Side-chain swaps in a minibinder for a YceI-like protein

Our target is a lipid/polyisoprenoid-binding YceI-like domain-containing protein.

Target sequence: MPPYKFFFISCLLLCNIVSAQHIYEAGDGLVSFHSSAPHELIRASSGQLNCAIDVQKKQFAFRIDMRSFMGFNSPLQREHFNENYMESERYPEATFTGKIIEDNDLTRDGEYEVRAKGKMYIHGIAQERIIKAHVSTKNGKMSISAAFMVSLADHDIKIPRVVYDKLAPDISVTVKADLKPGK

Starting minibinder: MARRLTEEEELEILQALLIARSNRGPDGRPYTLEELAGSDHPAARVARSILRRFGPAYEEYARRRRRRR

Computed backbone of the complex, before any changes:
């Protein structure tokens, strides 16, 4: 903000707030995943989850670049994840978009349990999901958290049997993000 | 008003706006959708598709967000 920030900020905030006052957003949400097996065969996390929630229309969009995941057991495992399992060149992102079912006013301070119903797009395949999430709003900041399972079969993700020969084909996912009113 | 957007169309627009806001232009500021559409960014194609497919309906969508009461 240039030299008039203390007065110009008020004017700009009014314009920007009206333009985006119903959208809460983040660009640094955390997604972590791991296999459900007794010993984790694959795990990773990313701090680059992009999030937007329109609290008036109860609409949301979440997006993450598959190549942003780090923390694999080795650089080779990360390479296999992107090249062989997820085909990240062809399907560079995962998304979840939809609506929040509950009518809560998420802008008021409080704790809310909500159901996010939408299309989860992973590996080129959309699946309709209902994900339970916890929302905590305090002083204009909205924190979200969720934990859910993703079926590899539901998204046609094939991992060699030598790696997952007796494992349940589900991946545990956790999401945490702190959203603020957007610009 | 311009043609009514379906919920699915509104979600497409919301996702594209998220993509624009997630990326920085040469001046270090988040893209507007229009700026992303005119850029060399790999996601410019998404922004151009929204502007082309929705045109006046996108403009009305954006205007309503600024003036919602």

Every structure and binding effect described here is a computed prediction, not a measurement.

We begin by changing the binder's leucine 14 to tryptophan, in its first helix. The starting design has no reliable placement on the target, so we cannot say what the leucine touches. The swap is expected to hurt. The bulkier variant cannot be placed either, leaving no contacts to explain why.

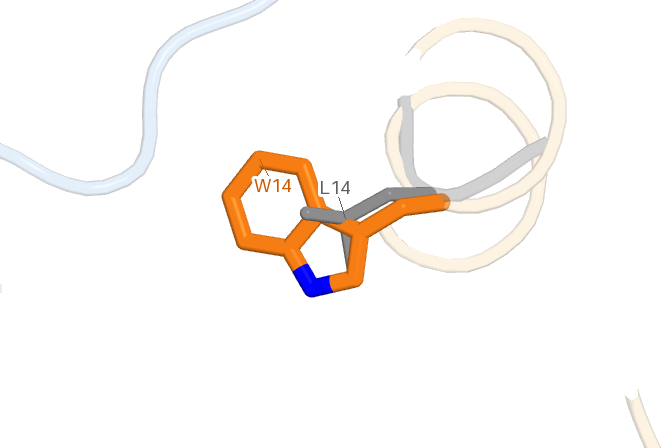
Leucine 14 to tryptophan, with the old binder laid onto the new pose, the old side chain gray and the new one orange; target residues, blue in close-ups, are too distant to appear. The close-ups each come from a single predicted structure, whose polar contacts are dashed; some don't hold up in repeat predictions, and the text doesn't count them.

Back on the starting design, we change glutamate 7 to aspartate, shortening an acid whose partners are unknown. The two come out about level in the prediction. The pose remains unsettled, and we keep the glutamate.

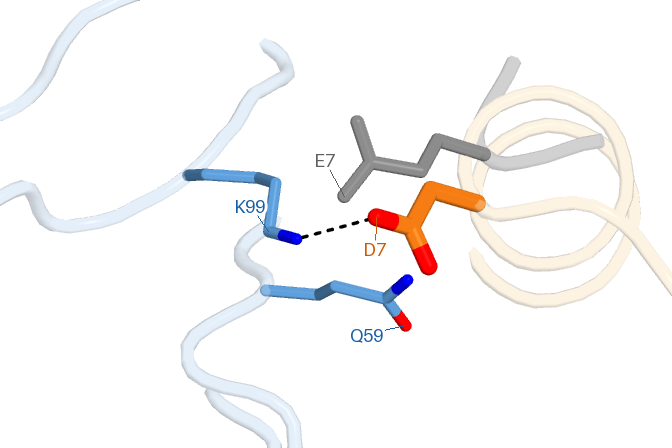
Glutamate 7 to aspartate, with target Gln59 and Lys99.

Next is glutamate 10 to threonine, which removes a charge with no assignable contacts. This is disfavored by the calculation. Without a dependable pose, the cause stays open.

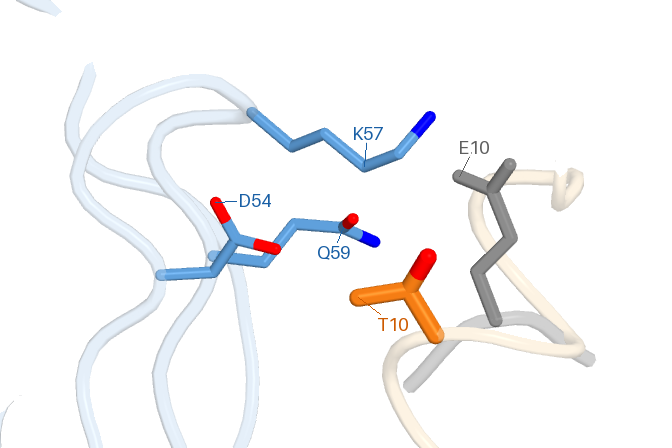
Glutamate 10 to threonine, with target Asp54, Lys57 and Gln59.

Farther along the helix we swap glutamine 15 to histidine, again without knowing what the original touches. The variant is inferior by the score, and its placement is too uncertain to suggest why.

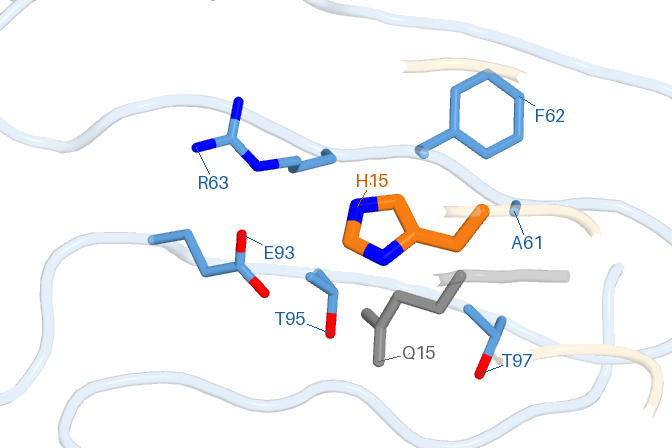
Glutamine 15 to histidine, with target residues including Ala61, Thr95 and Thr97.

Now we try glutamate 10 to aspartate, keeping the charge at a position whose partners are still undefined. It comes out behind in the prediction. No clear pose emerges, and the starting sequence remains the best design so far.

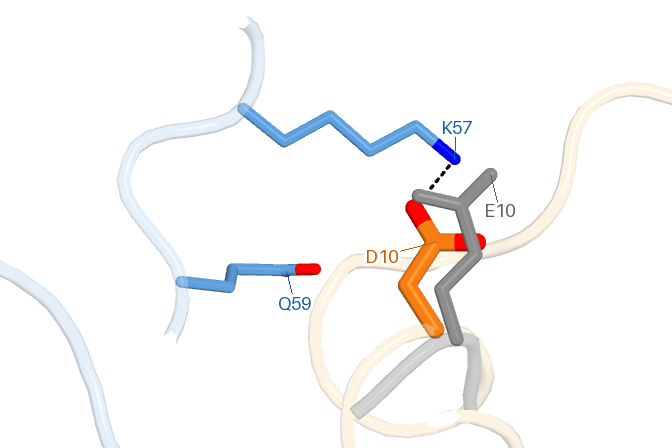
Glutamate 10 to aspartate, with target Lys57 and Gln59 and the old binder laid onto the new pose.

Moving to the third helix, we change isoleucine 50 to valine, trimming one carbon from a residue with no known target partner. The variant is more likely to bind, by the model, and we carry it forward. The binder now has a definite pose, with its first helix against the target's strands. Val50 itself makes no consistent contact, so its effect may be indirect, perhaps through how the binder's helices fit together.

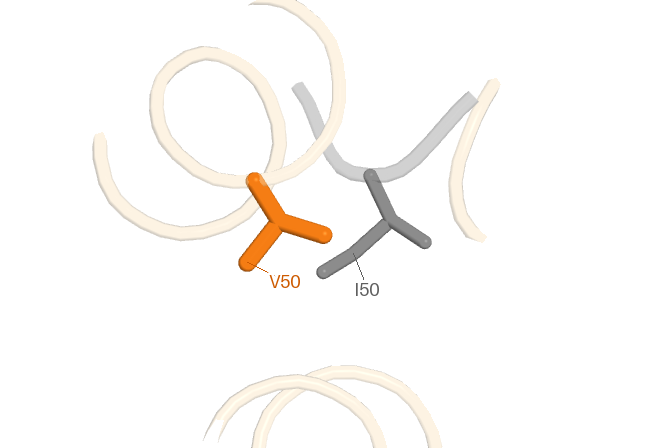
Isoleucine 50 to valine, with no target residue near enough to draw.

On this Val50 design we swap leucine 11 to glutamine. The leucine rests against the target's Gln59, Thr97 and Gly98. The calculation strongly disfavors the change, and the pose becomes uncertain. A polar amide probably substitutes poorly for a nonpolar side chain lying snugly on this surface.

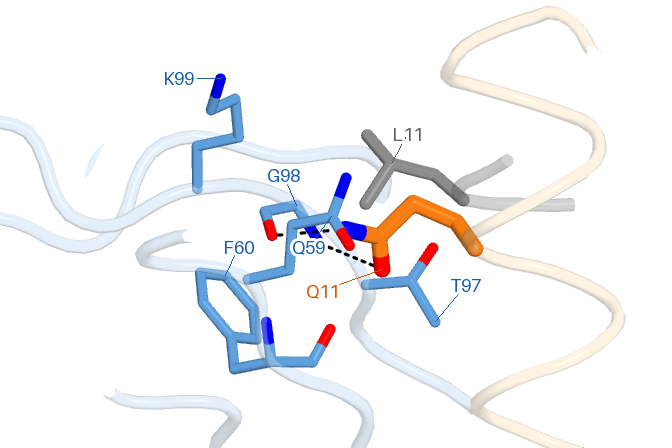
Leucine 11 to glutamine, with target residues including Gln59, Thr97 and Gly98.

We revisit glutamate 10 to aspartate, now with Val50 in place. Here the glutamate forms a salt bridge with the target's Lys57 and a hydrogen bond to its Gln59. The variant comes out far behind in the prediction and has no settled placement. Aspartate is one methylene shorter, so it may be unable to reach both partners.

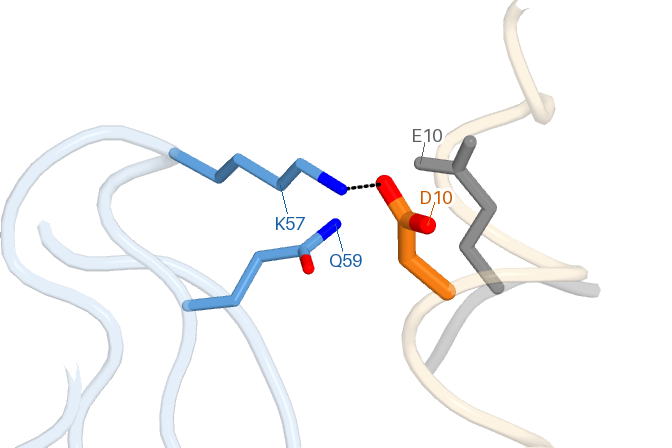
Glutamate 10 to aspartate, with target Lys57 and Gln59.

The next round takes glutamate 7 to leucine. The glutamate lies along the target's Lys99 and pairs with its charge. This swap is expected to hurt a great deal, and the model can no longer position the binder reliably. Leucine could still touch the lysine's carbon chain, so the lost salt bridge is the likelier cause.

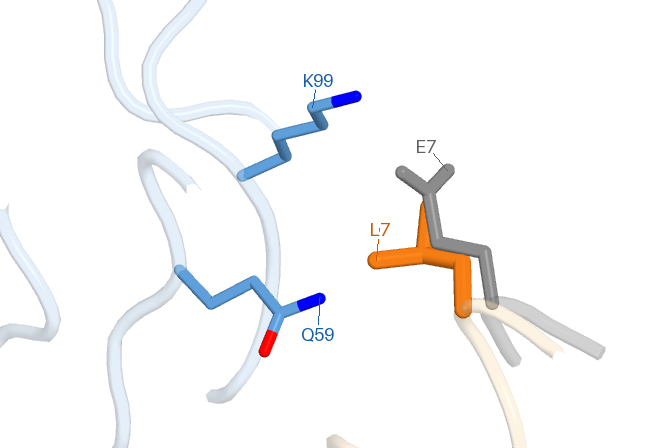
Glutamate 7 to leucine, with target Gln59 and Lys99.

Consider leucine 18 to phenylalanine. The leucine sits across the target's strands, touching Asn50, Cys51, Ala61, Phe62 and Arg63. By the score, the variant is far inferior, and its pose is unresolved. Both residues are hydrophobic, which suggests that the large, rigid ring does not fit the space.

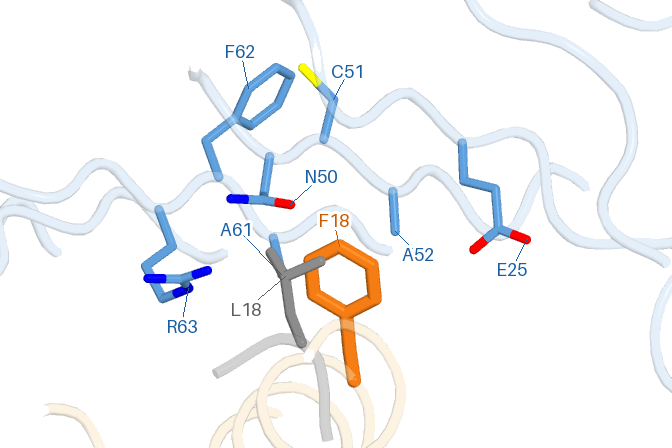
Leucine 18 to phenylalanine, with target residues including Asn50, Cys51 and Ala61.

About a turn along, we change arginine 21 to asparagine. The arginine makes a salt bridge with the target's Glu25. The result is much less likely to bind, by the model, and yields no trustworthy contacts. A short, neutral amide presumably lacks both the reach and the charge to hold that glutamate.

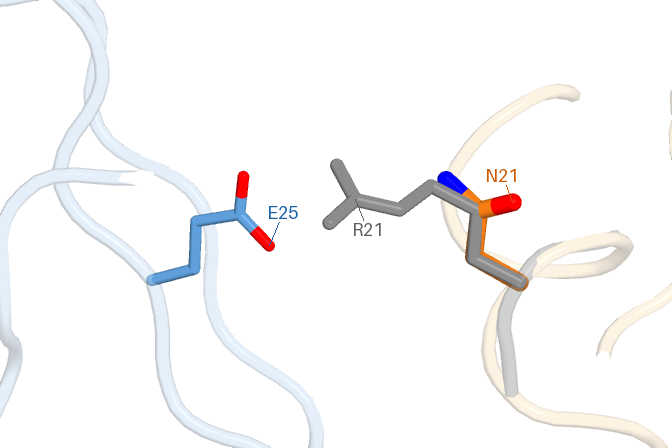
Arginine 21 to asparagine, laid onto the earlier pose, with target Glu25.

Then comes glutamate 10 to arginine, replacing the partner of the target's Lys57 and Gln59. It is heavily disfavored by the calculation. The binder loses its defined pose, plausibly because a positive charge now faces the lysine. With threonine and aspartate also falling short, this position seems to need both negative charge and length.

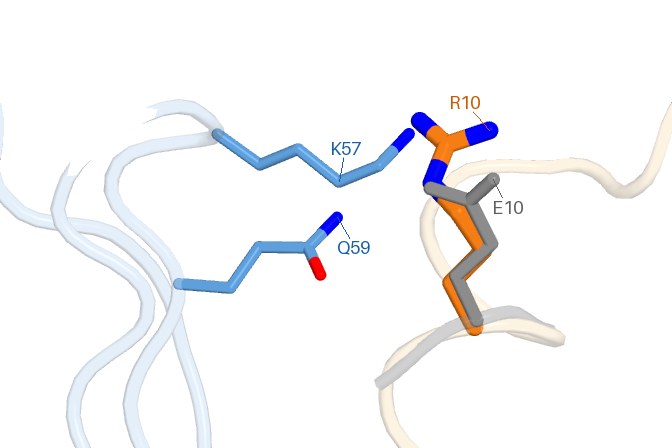
Glutamate 10 to arginine, laid onto the earlier pose, with target Lys57 and Gln59.

We next swap leucine 18 to lysine, where the leucine covers the patch around the target's Cys51 and Ala61. In the prediction this lands far behind, with no secure placement. Burying a long, charged side chain on that patch probably costs too much lost hydration.

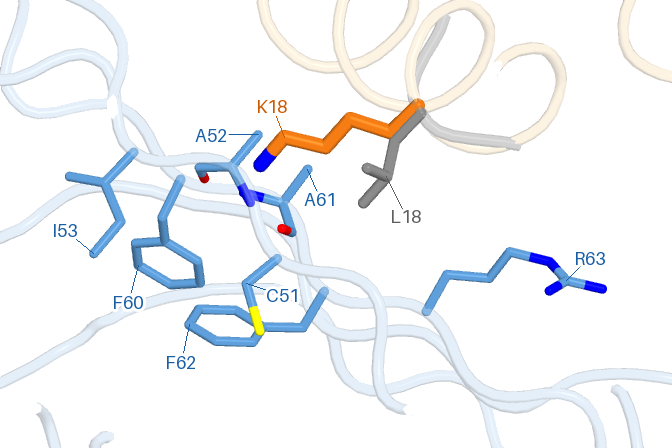
Leucine 18 to lysine, laid onto the earlier pose, with target residues including Cys51, Ala61 and Arg63.

Next door we try isoleucine 19 to asparagine. The isoleucine leans on the target's Arg63. The change is expected to hurt badly, and it leaves the pose in doubt. Arginine's carbon stem offers a surface for nonpolar packing, which a small polar residue may use poorly.

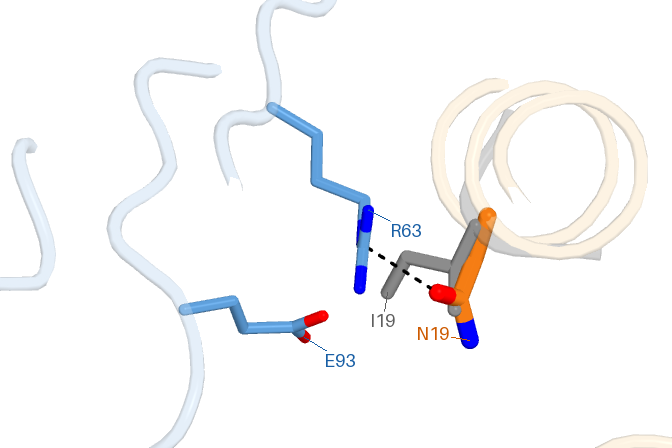
Isoleucine 19 to asparagine, with target Arg63 and Glu93.

Now take leucine 14 to threonine. In the best design so far, this leucine lies along the target's Gln59, Phe60 and Ala61. By the model, the variant is far less likely to bind, and it cannot be placed with confidence. Threonine is shorter, more polar and less suited to a helix, and any of these could contribute.

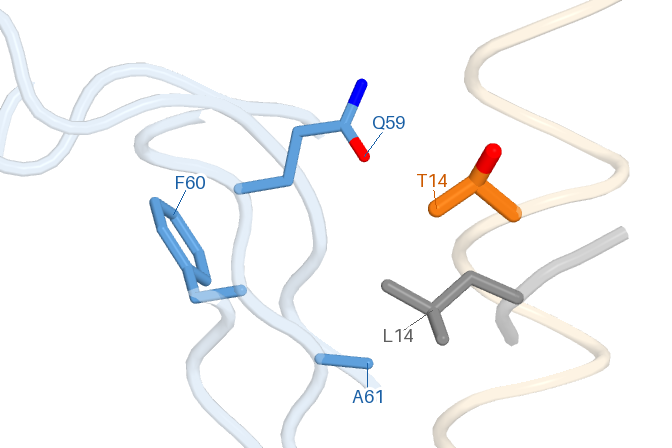
Leucine 14 to threonine, with target Gln59, Phe60 and Ala61.

In the loop at the binder's tail, we change arginine 67 to tryptophan. The arginine only grazes the target's Ala20. The swap is strongly favored by the calculation, and it joins Val50 in the best design so far. Trp67 settles against the target's Ile23 and Ala52 and donates a hydrogen bond to Glu25. Its neighbors engage too: binder Arg65 meets target His22, and binder Arg66 hydrogen-bonds to target Ser19. The indole, with its broad nonpolar face and ring NH, appears to make the tail a second anchor.

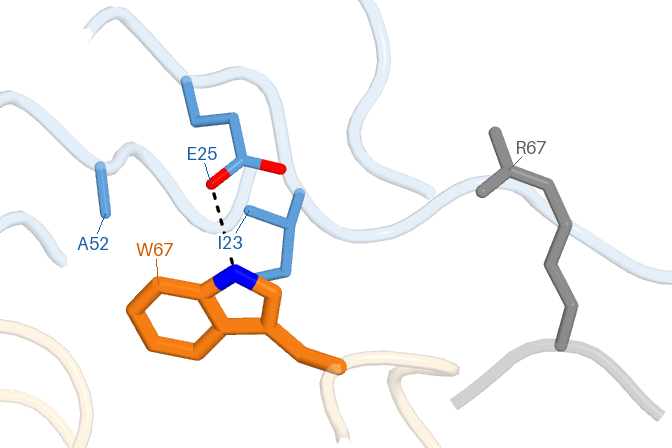
Arginine 67 to tryptophan, with target Ile23, Glu25 and Ala52 and the old binder laid onto the new pose.

From there we try tryptophan 67 to histidine, replacing the ring that touches the target's Ile23, Ala52 and Glu25. This is far inferior by the score. His67 finds no lasting contact, the pose shifts, and the contacts just gained by binder Arg65 and Arg66 disappear. Binder Gln15 trades its hydrogen bond to target Thr95 for one to the backbone of Phe62, and rests against Ala61 and Thr95. The smaller, more polar ring probably cannot hold the tail down, and we keep tryptophan.

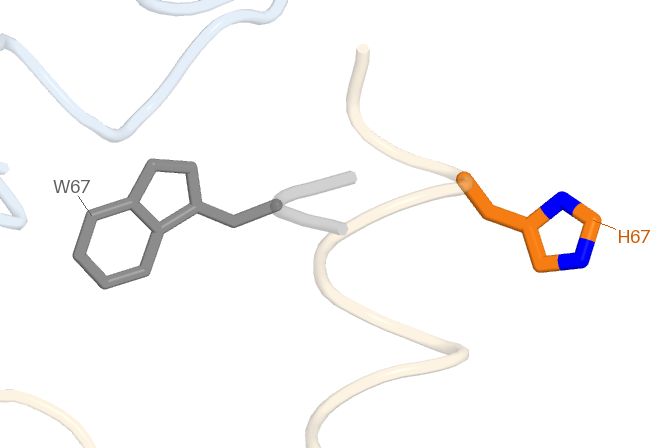
Tryptophan 67 to histidine, with the old binder laid onto the new pose and no target residue near enough to draw.

We turn to leucine 18 to valine. With Trp67 present, the leucine touches the target's Asn50, Ala61 and Phe62. The variant comes out ahead in the prediction, and we keep it. Val18 nestles against the target's Asn50, Cys51, Ala52 and Ala61. Elsewhere, binder Glu10 adds packing against target Lys57, while binder Gln15 and Arg21 gain hydrogen bonds to target Thr97 and the Lys183 backbone, respectively. Binder Ser22 loses its hydrogen bond to target Asn50. A compact nonpolar residue may let the helix seat better, which would also fit the setbacks with phenylalanine and lysine.

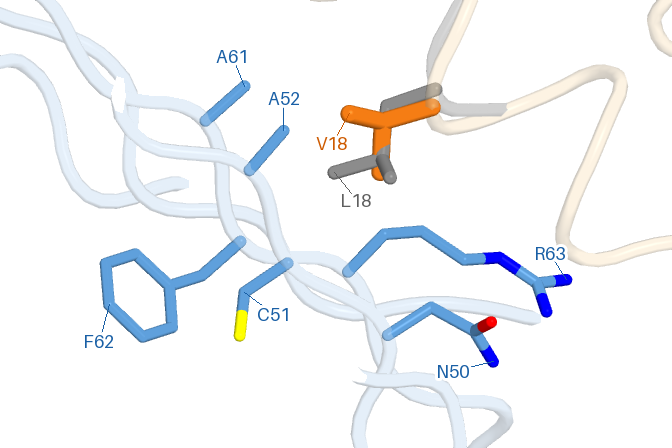
Leucine 18 to valine, with target residues including Asn50, Cys51, Ala52 and Ala61.

The best design overall carries Val18, Val50 and Trp67. It has a confidently predicted interface and is far more likely to bind than the start, by the model.

Final sequence: MARRLTEEEELEILQALVIARSNRGPDGRPYTLEELAGSDHPAARVARSVLRRFGPAYEEYARRRRWRR

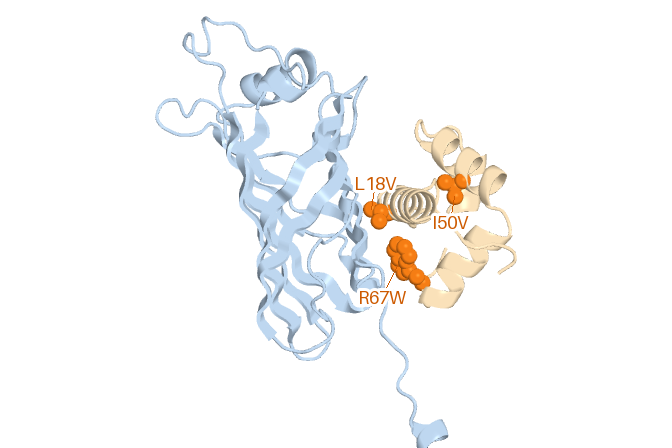
The final complex, with the target pale blue, the binder pale orange and the side chains that differ from the start as orange spheres.

So what does this target want? The predictions favor a helix laid across its strands, with leucines at binder positions 11 and 14, a compact valine at 18 and nonpolar isoleucine retained at 19. Around these, they favor long charged side chains: binder Glu7, Glu10 and Arg21, paired with target Lys99, Lys57 and Glu25, respectively. They also favor tryptophan at binder position 67, covering target Ile23 and Ala52 while hydrogen-bonding to Glu25, and valine at 50, away from the interface.

The changes to avoid, by the same predictions, are polar residues at the helix's packing positions, large rings at 14 or 18, a shortened acid at 10, removal or reversal of the paired charges, and a small, polar ring in place of the tail's tryptophan.